# Fitting an antibody to a tail assembly chaperone

How does an antibody grip a helical surface where oily side chains lie among charged ones? It must cover the oily patches while leaving the charges either partnered or in water. That is the problem posed by this tail assembly chaperone from Pseudomonadota.

Target sequence: MFKLDFSDTYPWPVEVALIDDKGKTKKTRFVAVFRRLNRHEVESLLDETKSGEIDDAEFCRRVVEDWKEVIDADGNPLQFSPQNLDAVIEIVPVAGCIVRSWFDSIAEGARKN

Starting antibody Fv: VH: QVQLQQSGGGLVQPGGSMKIFCAASGFKLSNNQMDWVRQSPEKGLEWVAEIQPKMMFSETYYAESVKGRFTITRDDSKSRMSLQMNSLRAEDTGIYYCSGLAKKEDYWGQGTTVTVSS VL: DIQLTQTPLSLPVSLGDQASISCRSSQSVENGFGFDKLHWYLQKPGQSPKLLIYKVSNRASGVPDRFSGSGSGTDFTLKISSVEAEDLGVYFCSQDVGPTTFGGGTKLEIK

All structures and effects here come from comparing computer predictions, and none is measured.

Binder residues carry H: for heavy chain or L: for light chain, numbered sequentially along each; target residues have no prefix. Each candidate is compared with the parent sequence, the best design so far.

## Candidate 1

Q: My colleague expects H:Leu101 to Asp with L:Val97 to Thr to weaken binding. Does the prediction agree?

A: Yes, predicted binding falls sharply, and the parent stays. H:Leu101 rests against Ser51, while L:Val97 only grazes Asn113. The variant has no reliable docked structure. Placing a charge against the target may be costly, but the edits cannot be separated.

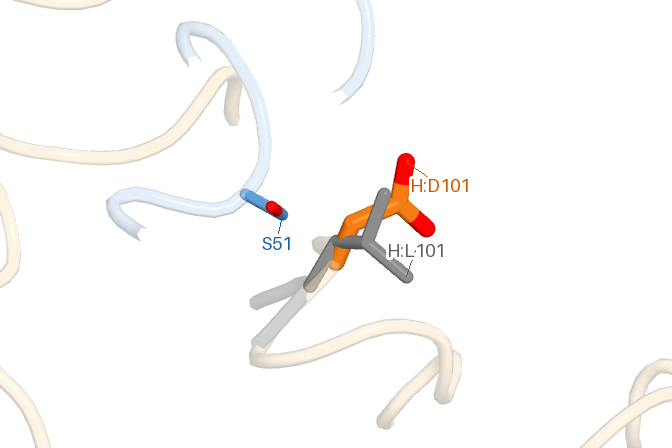
H:Leu101 to Asp beside Ser51, with the old side chain gray, the new one orange and the target blue. Each close-up shows one of several predicted models, with close polar atoms joined by dashes; the description keeps to bonds found in a majority of the models.

## Candidate 2

Q: Are H:Met55 to Leu and L:Gly32 to Phe predicted to strengthen or weaken binding?

A: To strengthen it, and this becomes the parent. Like methionine, H:Leu55 packs against Thr49, Asp55, Asp56, Phe59 and Val99. L:Phe32 brushes Gly109 and Ala110, where glycine made no lasting contact. Either a less flexible side chain in the heavy-chain patch or the added ring could help.

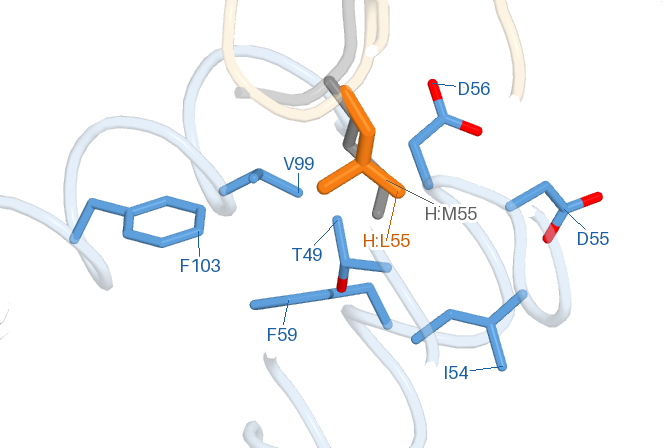
H:Met55 to Leu among Thr49, Asp56, Phe59 and Val99.

## Candidate 3

Q: Can you determine whether predicted binding rises after H:Asn31 to His and H:Leu55 to Lys?

A: It falls steeply, so the parent stands. H:His31 keeps the backbone hydrogen bond to Gly52. H:Lys55 gains a salt bridge with Asp56 and a hydrogen bond to the Ile54 backbone, but leaves Phe59. Nearby, H:Pro53 loses Thr49 and H:Phe57 loses Val99. The new polar bonds may not repay the lost packing.

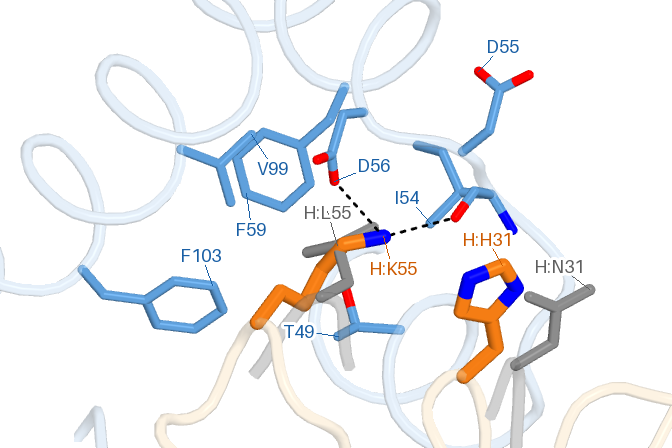
H:Leu55 to Lys and H:Asn31 to His, with Ile54, Asp56 and Phe59.

## Candidate 4

Q: Is the modelled interaction likely to be reinforced by H:Asn32 to Ser and H:Ala102 to Val?

A: Yes, and both edits carry forward. H:Ser32 gives up a hydrogen bond to the Ser51 backbone, and H:Val102, like alanine, only skims Ser51. The gains lie next door: H:Lys103 forms a backbone hydrogen bond with Ser51, and H:Lys104 a salt bridge with Glu53. The third heavy-chain loop may be settling into a better position.

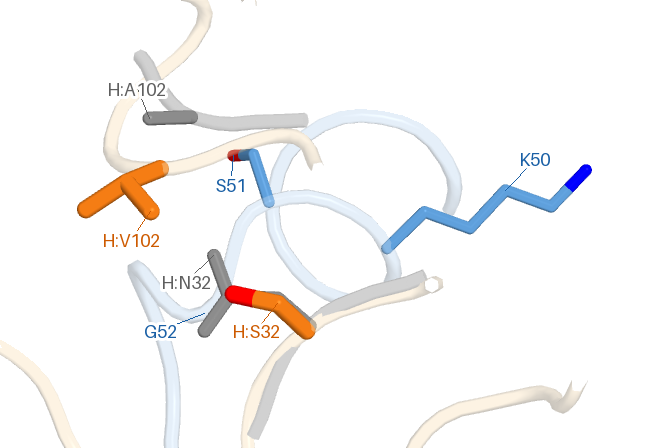
H:Asn32 to Ser and H:Ala102 to Val near Lys50, Ser51 and Gly52.

## Candidate 5

Q: Would H:Phe57 to Ile with L:Phe33 to Asp be a step backward in predicted binding?

A: Yes, a long one, and neither is kept. In the parent, H:Phe57 lies against Val99 and Arg100, and L:Phe33 against Arg39, Val42, Leu46 and Ala110. The variant cannot be placed with confidence. Aspartate probably suits that largely oily patch poorly, though losing the heavy-chain ring may matter too.

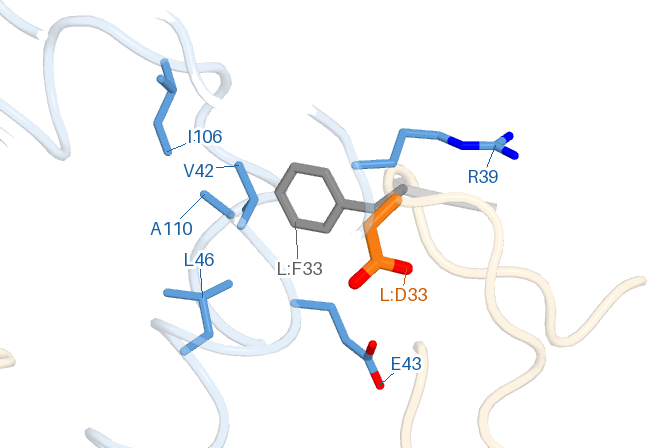
L:Phe33 to Asp near Arg39, Val42 and Leu46.

## Candidate 6

Q: Is it true, as my colleague thinks, that H:Ser32 to Asn with L:Phe33 to Trp should bind more poorly?

A: No, predicted binding is comparable, and the parent remains. H:Asn32 restores its bond to Ser51, while H:Leu101 loses its packing there. L:Trp33 trades Leu46 for Ile106 and adds a backbone hydrogen bond to Arg39. Gains and losses may cancel.

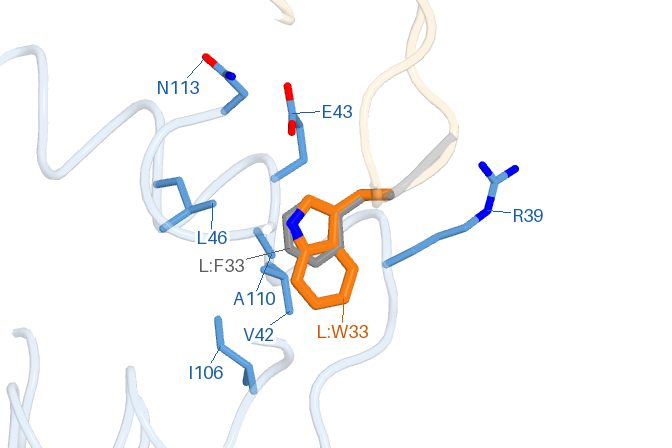
L:Phe33 to Trp among Arg39, Val42, Leu46 and Ile106.

## Candidate 7

Q: Which way is binding predicted to move with H:Pro53 to Ile and H:Leu55 to Pro?

A: Far downward, so both are dropped. H:Pro53 sits on Thr49, and H:Leu55 reaches Phe59 and Val99. No dependable complex emerges for the variant. Proline restricts the backbone, so relocating it could reshape the second heavy-chain loop.

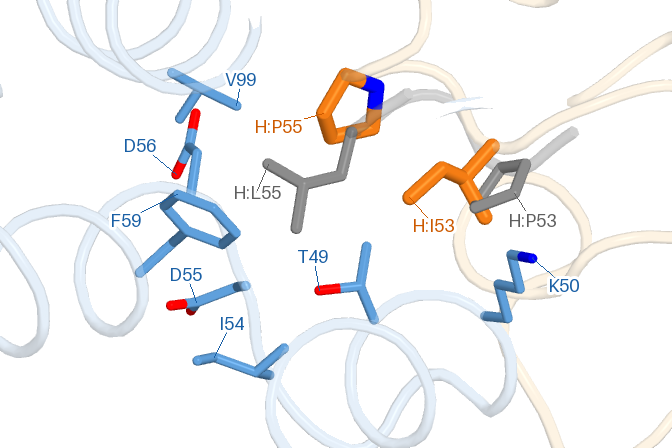
H:Leu55 to Pro and H:Pro53 to Ile, laid onto the parent's pose near Thr49, Phe59 and Val99.

## Candidate 8

Q: Does computed binding rise after H:Leu101 to Ile and L:Phe35 to Leu?

A: No, it drops heavily, and the parent holds. H:Ile101 only grazes Lys50 and Ser51, where leucine packed against Ser51. L:Leu35 keeps Glu43 but loses the ring's contacts with Arg39 and His40. Both replacements are hydrophobic, which suggests that shape matters as well.

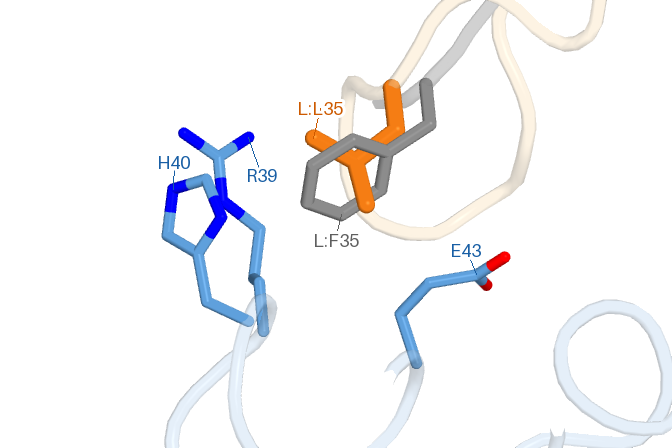
L:Phe35 to Leu beside Arg39, His40 and Glu43.

## Candidate 9

Q: Are H:Asn31 to Ser and H:Leu55 to Phe expected to reinforce the interaction?

A: No, to undermine it badly, and the parent is unchanged. H:Ser31 loses the backbone bond to Gly52. H:Phe55 keeps most of leucine's partners, but H:Pro53 slips off Thr49, H:Met56 off Lys50 and H:Phe57 off Val99. The bulkier ring may push its neighbours away.

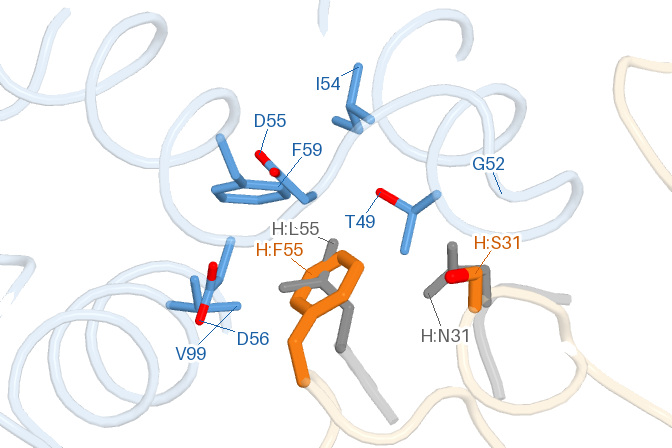
H:Leu55 to Phe and H:Asn31 to Ser, with Thr49, Gly52, Phe59 and Val99.

## Candidate 10

Q: Would H:Pro53 to Ala with L:Asn31 to Tyr set predicted binding back?

A: Yes, severely, and neither carries forward. The parent's H:Pro53 contacts Thr49, while L:Asn31 hydrogen-bonds to Glu43 and touches Asn113. The variant finds no convincing pose. Alanine may loosen the loop, or tyrosine may be too large for asparagine's place.

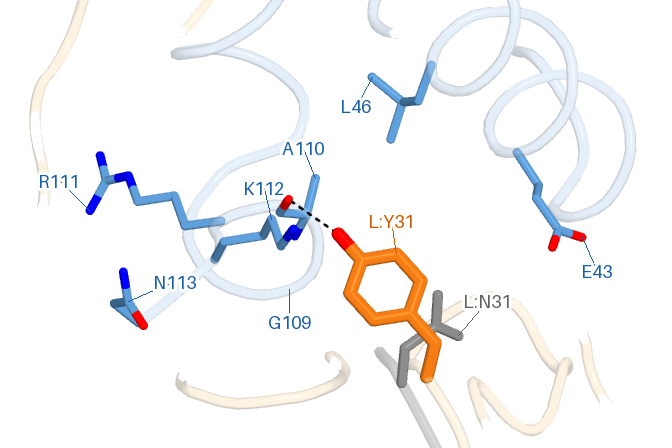
L:Asn31 to Tyr near Glu43, Leu46 and Asn113.

## Candidate 11

Q: My colleague expects poorer binding from H:Asn31 to Gln with H:Met56 to Ile. What is your opinion?

A: The prediction sides with your colleague, and the parent stays. H:Gln31 keeps the Gly52 bond. H:Ile56 holds Thr49 and Lys50 but exchanges Phe103 for Arg111, which also gains a salt bridge with H:Glu59. Methionine's reach to Phe103 may be worth more than these additions.

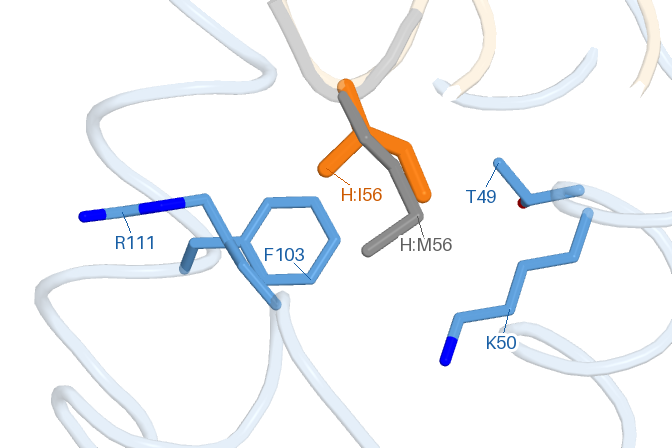
H:Met56 to Ile among Thr49, Lys50, Phe103 and Arg111.

## Candidate 12

Q: Are L:Phe32 to Tyr and L:Val97 to Ala predicted to strengthen or weaken binding?

A: Neither; it stays about the same, as does the parent. L:Tyr32 packs against Gly109 and Ala110, where phenylalanine brushed Ala107 and Asn113. Neither residue at L:97 makes lasting target contact. Closer packing near the target's end brings no evident gain.

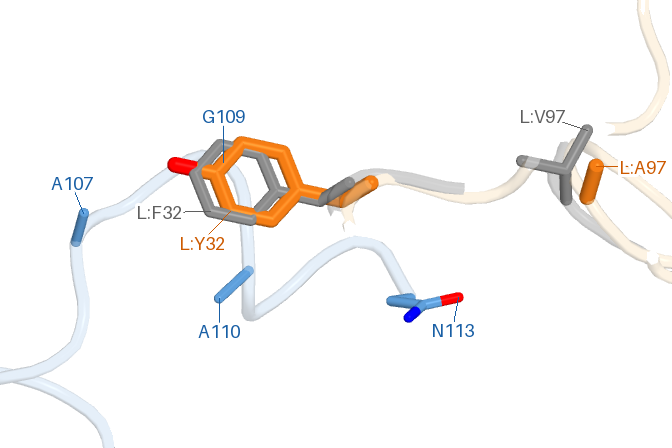
L:Phe32 to Tyr and L:Val97 to Ala, with Ala107, Gly109, Ala110 and Asn113.

## Candidate 13

Q: Can you tell whether modelled binding rises after H:Pro53 to Leu and L:Phe33 to Tyr?

A: It falls a long way, and both are discarded. Without a trustworthy pose, the former contacts at Thr49 and around Val42 cannot be followed. Every replacement of H:Pro53 has ended this way, which points toward the proline, although each came with another edit.

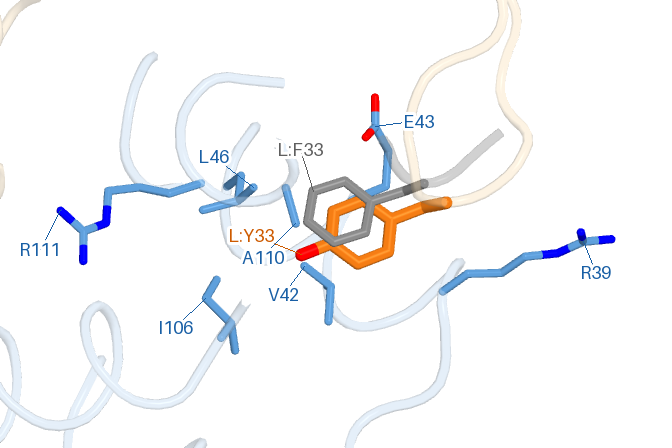
L:Phe33 to Tyr near Arg39, Val42 and Leu46.

## Candidate 14

Q: Is the computed interaction likely to be reinforced by H:Leu101 to Val and L:Phe35 to Asn?

A: No, likely undermined, so the parent remains. H:Val101 only skims Lys50 and Ser51. L:Asn35 hydrogen-bonds to Glu43 but gives up Arg39 and His40. As in candidate 8, both sites lose packing, and the new bond apparently cannot compensate.

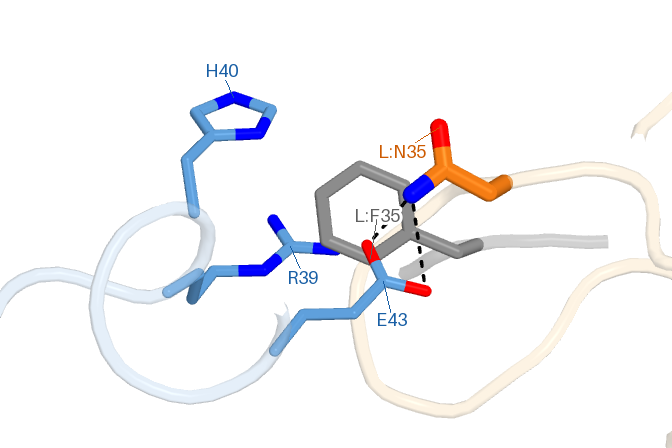
L:Phe35 to Asn beside Arg39, His40 and Glu43.

## Candidate 15

Q: Would H:Phe57 to Gly with H:Val102 to Ala be a predicted step backward?

A: Yes, a large one, and the parent stands. Glycine has no side chain to cover Val99 and Arg100. H:Ala102 still grazes Ser51, but the H:Lys103 backbone bond and H:Lys104 salt bridge disappear. They arrived alongside valine, which may therefore support that loop.

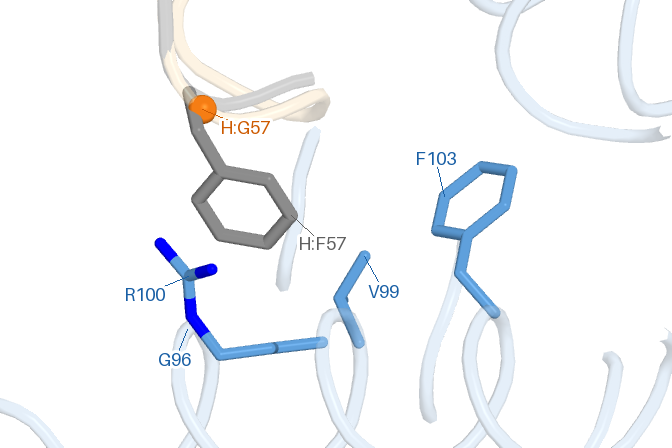
H:Phe57 to Gly beside Val99 and Arg100.

## Candidate 16

Q: Is it true, as my colleague thinks, that H:Gln52 to Met with L:Phe33 to Leu should bind more poorly?

A: No, it is predicted to bind more strongly and becomes the parent. H:Met52 loses glutamine's faint contact with Lys50, which explains no gain. L:Leu33 keeps Arg39 and Val42, adds Glu43 and makes a backbone hydrogen bond to Arg39. It leaves Ala110 and Leu46, and L:Phe32 now covers the latter. The pair may share this surface better, though neither edit is tested alone.

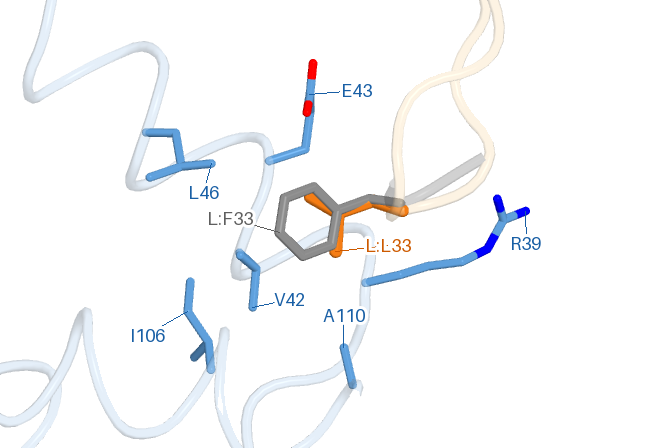
L:Phe33 to Leu among Arg39, Val42, Glu43 and Leu46.

## What this target wants

Candidate 16 is the best overall, carrying the edits of candidates 2, 4 and 16. Its interface is confidently modelled, and its predicted binding is far better than the starting design's.

Final sequence: VH: QVQLQQSGGGLVQPGGSMKIFCAASGFKLSNSQMDWVRQSPEKGLEWVAEIMPKLMFSETYYAESVKGRFTITRDDSKSRMSLQMNSLRAEDTGIYYCSGLVKKEDYWGQGTTVTVSS VL: DIQLTQTPLSLPVSLGDQASISCRSSQSVENFLGFDKLHWYLQKPGQSPKLLIYKVSNRASGVPDRFSGSGSGTDFTLKISSVEAEDLGVYFCSQDVGPTTFGGGTKLEIK

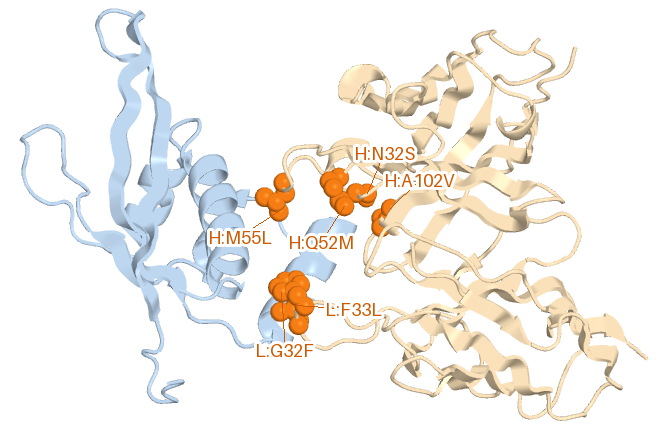
The whole final complex, with the target pale blue, the binder pale orange and the changed side chains as orange spheres.

Because edits come in pairs, individual preferences are inferences. On the heavy chain, the predictions favor a shaped hydrophobic loop: proline at H:53 on Thr49, leucine at H:55 against Phe59 and Val99, methionine at H:56 reaching Phe103, and phenylalanine at H:57 over Val99 and Arg100. Along Lys50 to Glu53, they favor backbone bonds from H:Asn31, H:Gln33 and H:Lys103, packing from H:Leu101, and a positive charge at H:104, with H:Val102 nearby.

On the light chain, they favor nonpolar cover from L:Phe32 on Leu46, L:Leu33 on Val42, and L:Phe35 on Arg39 and His40. L:Asn31 and L:Lys55 supply polar partners for Glu43, and the lysine also pairs with Asp47.

The predictions disfavor replacing H:Pro53, putting charges at the hydrophobic positions, enlarging H:55 to an aromatic ring, removing the rings at H:57 or L:35, and trading established packing for a new polar bond.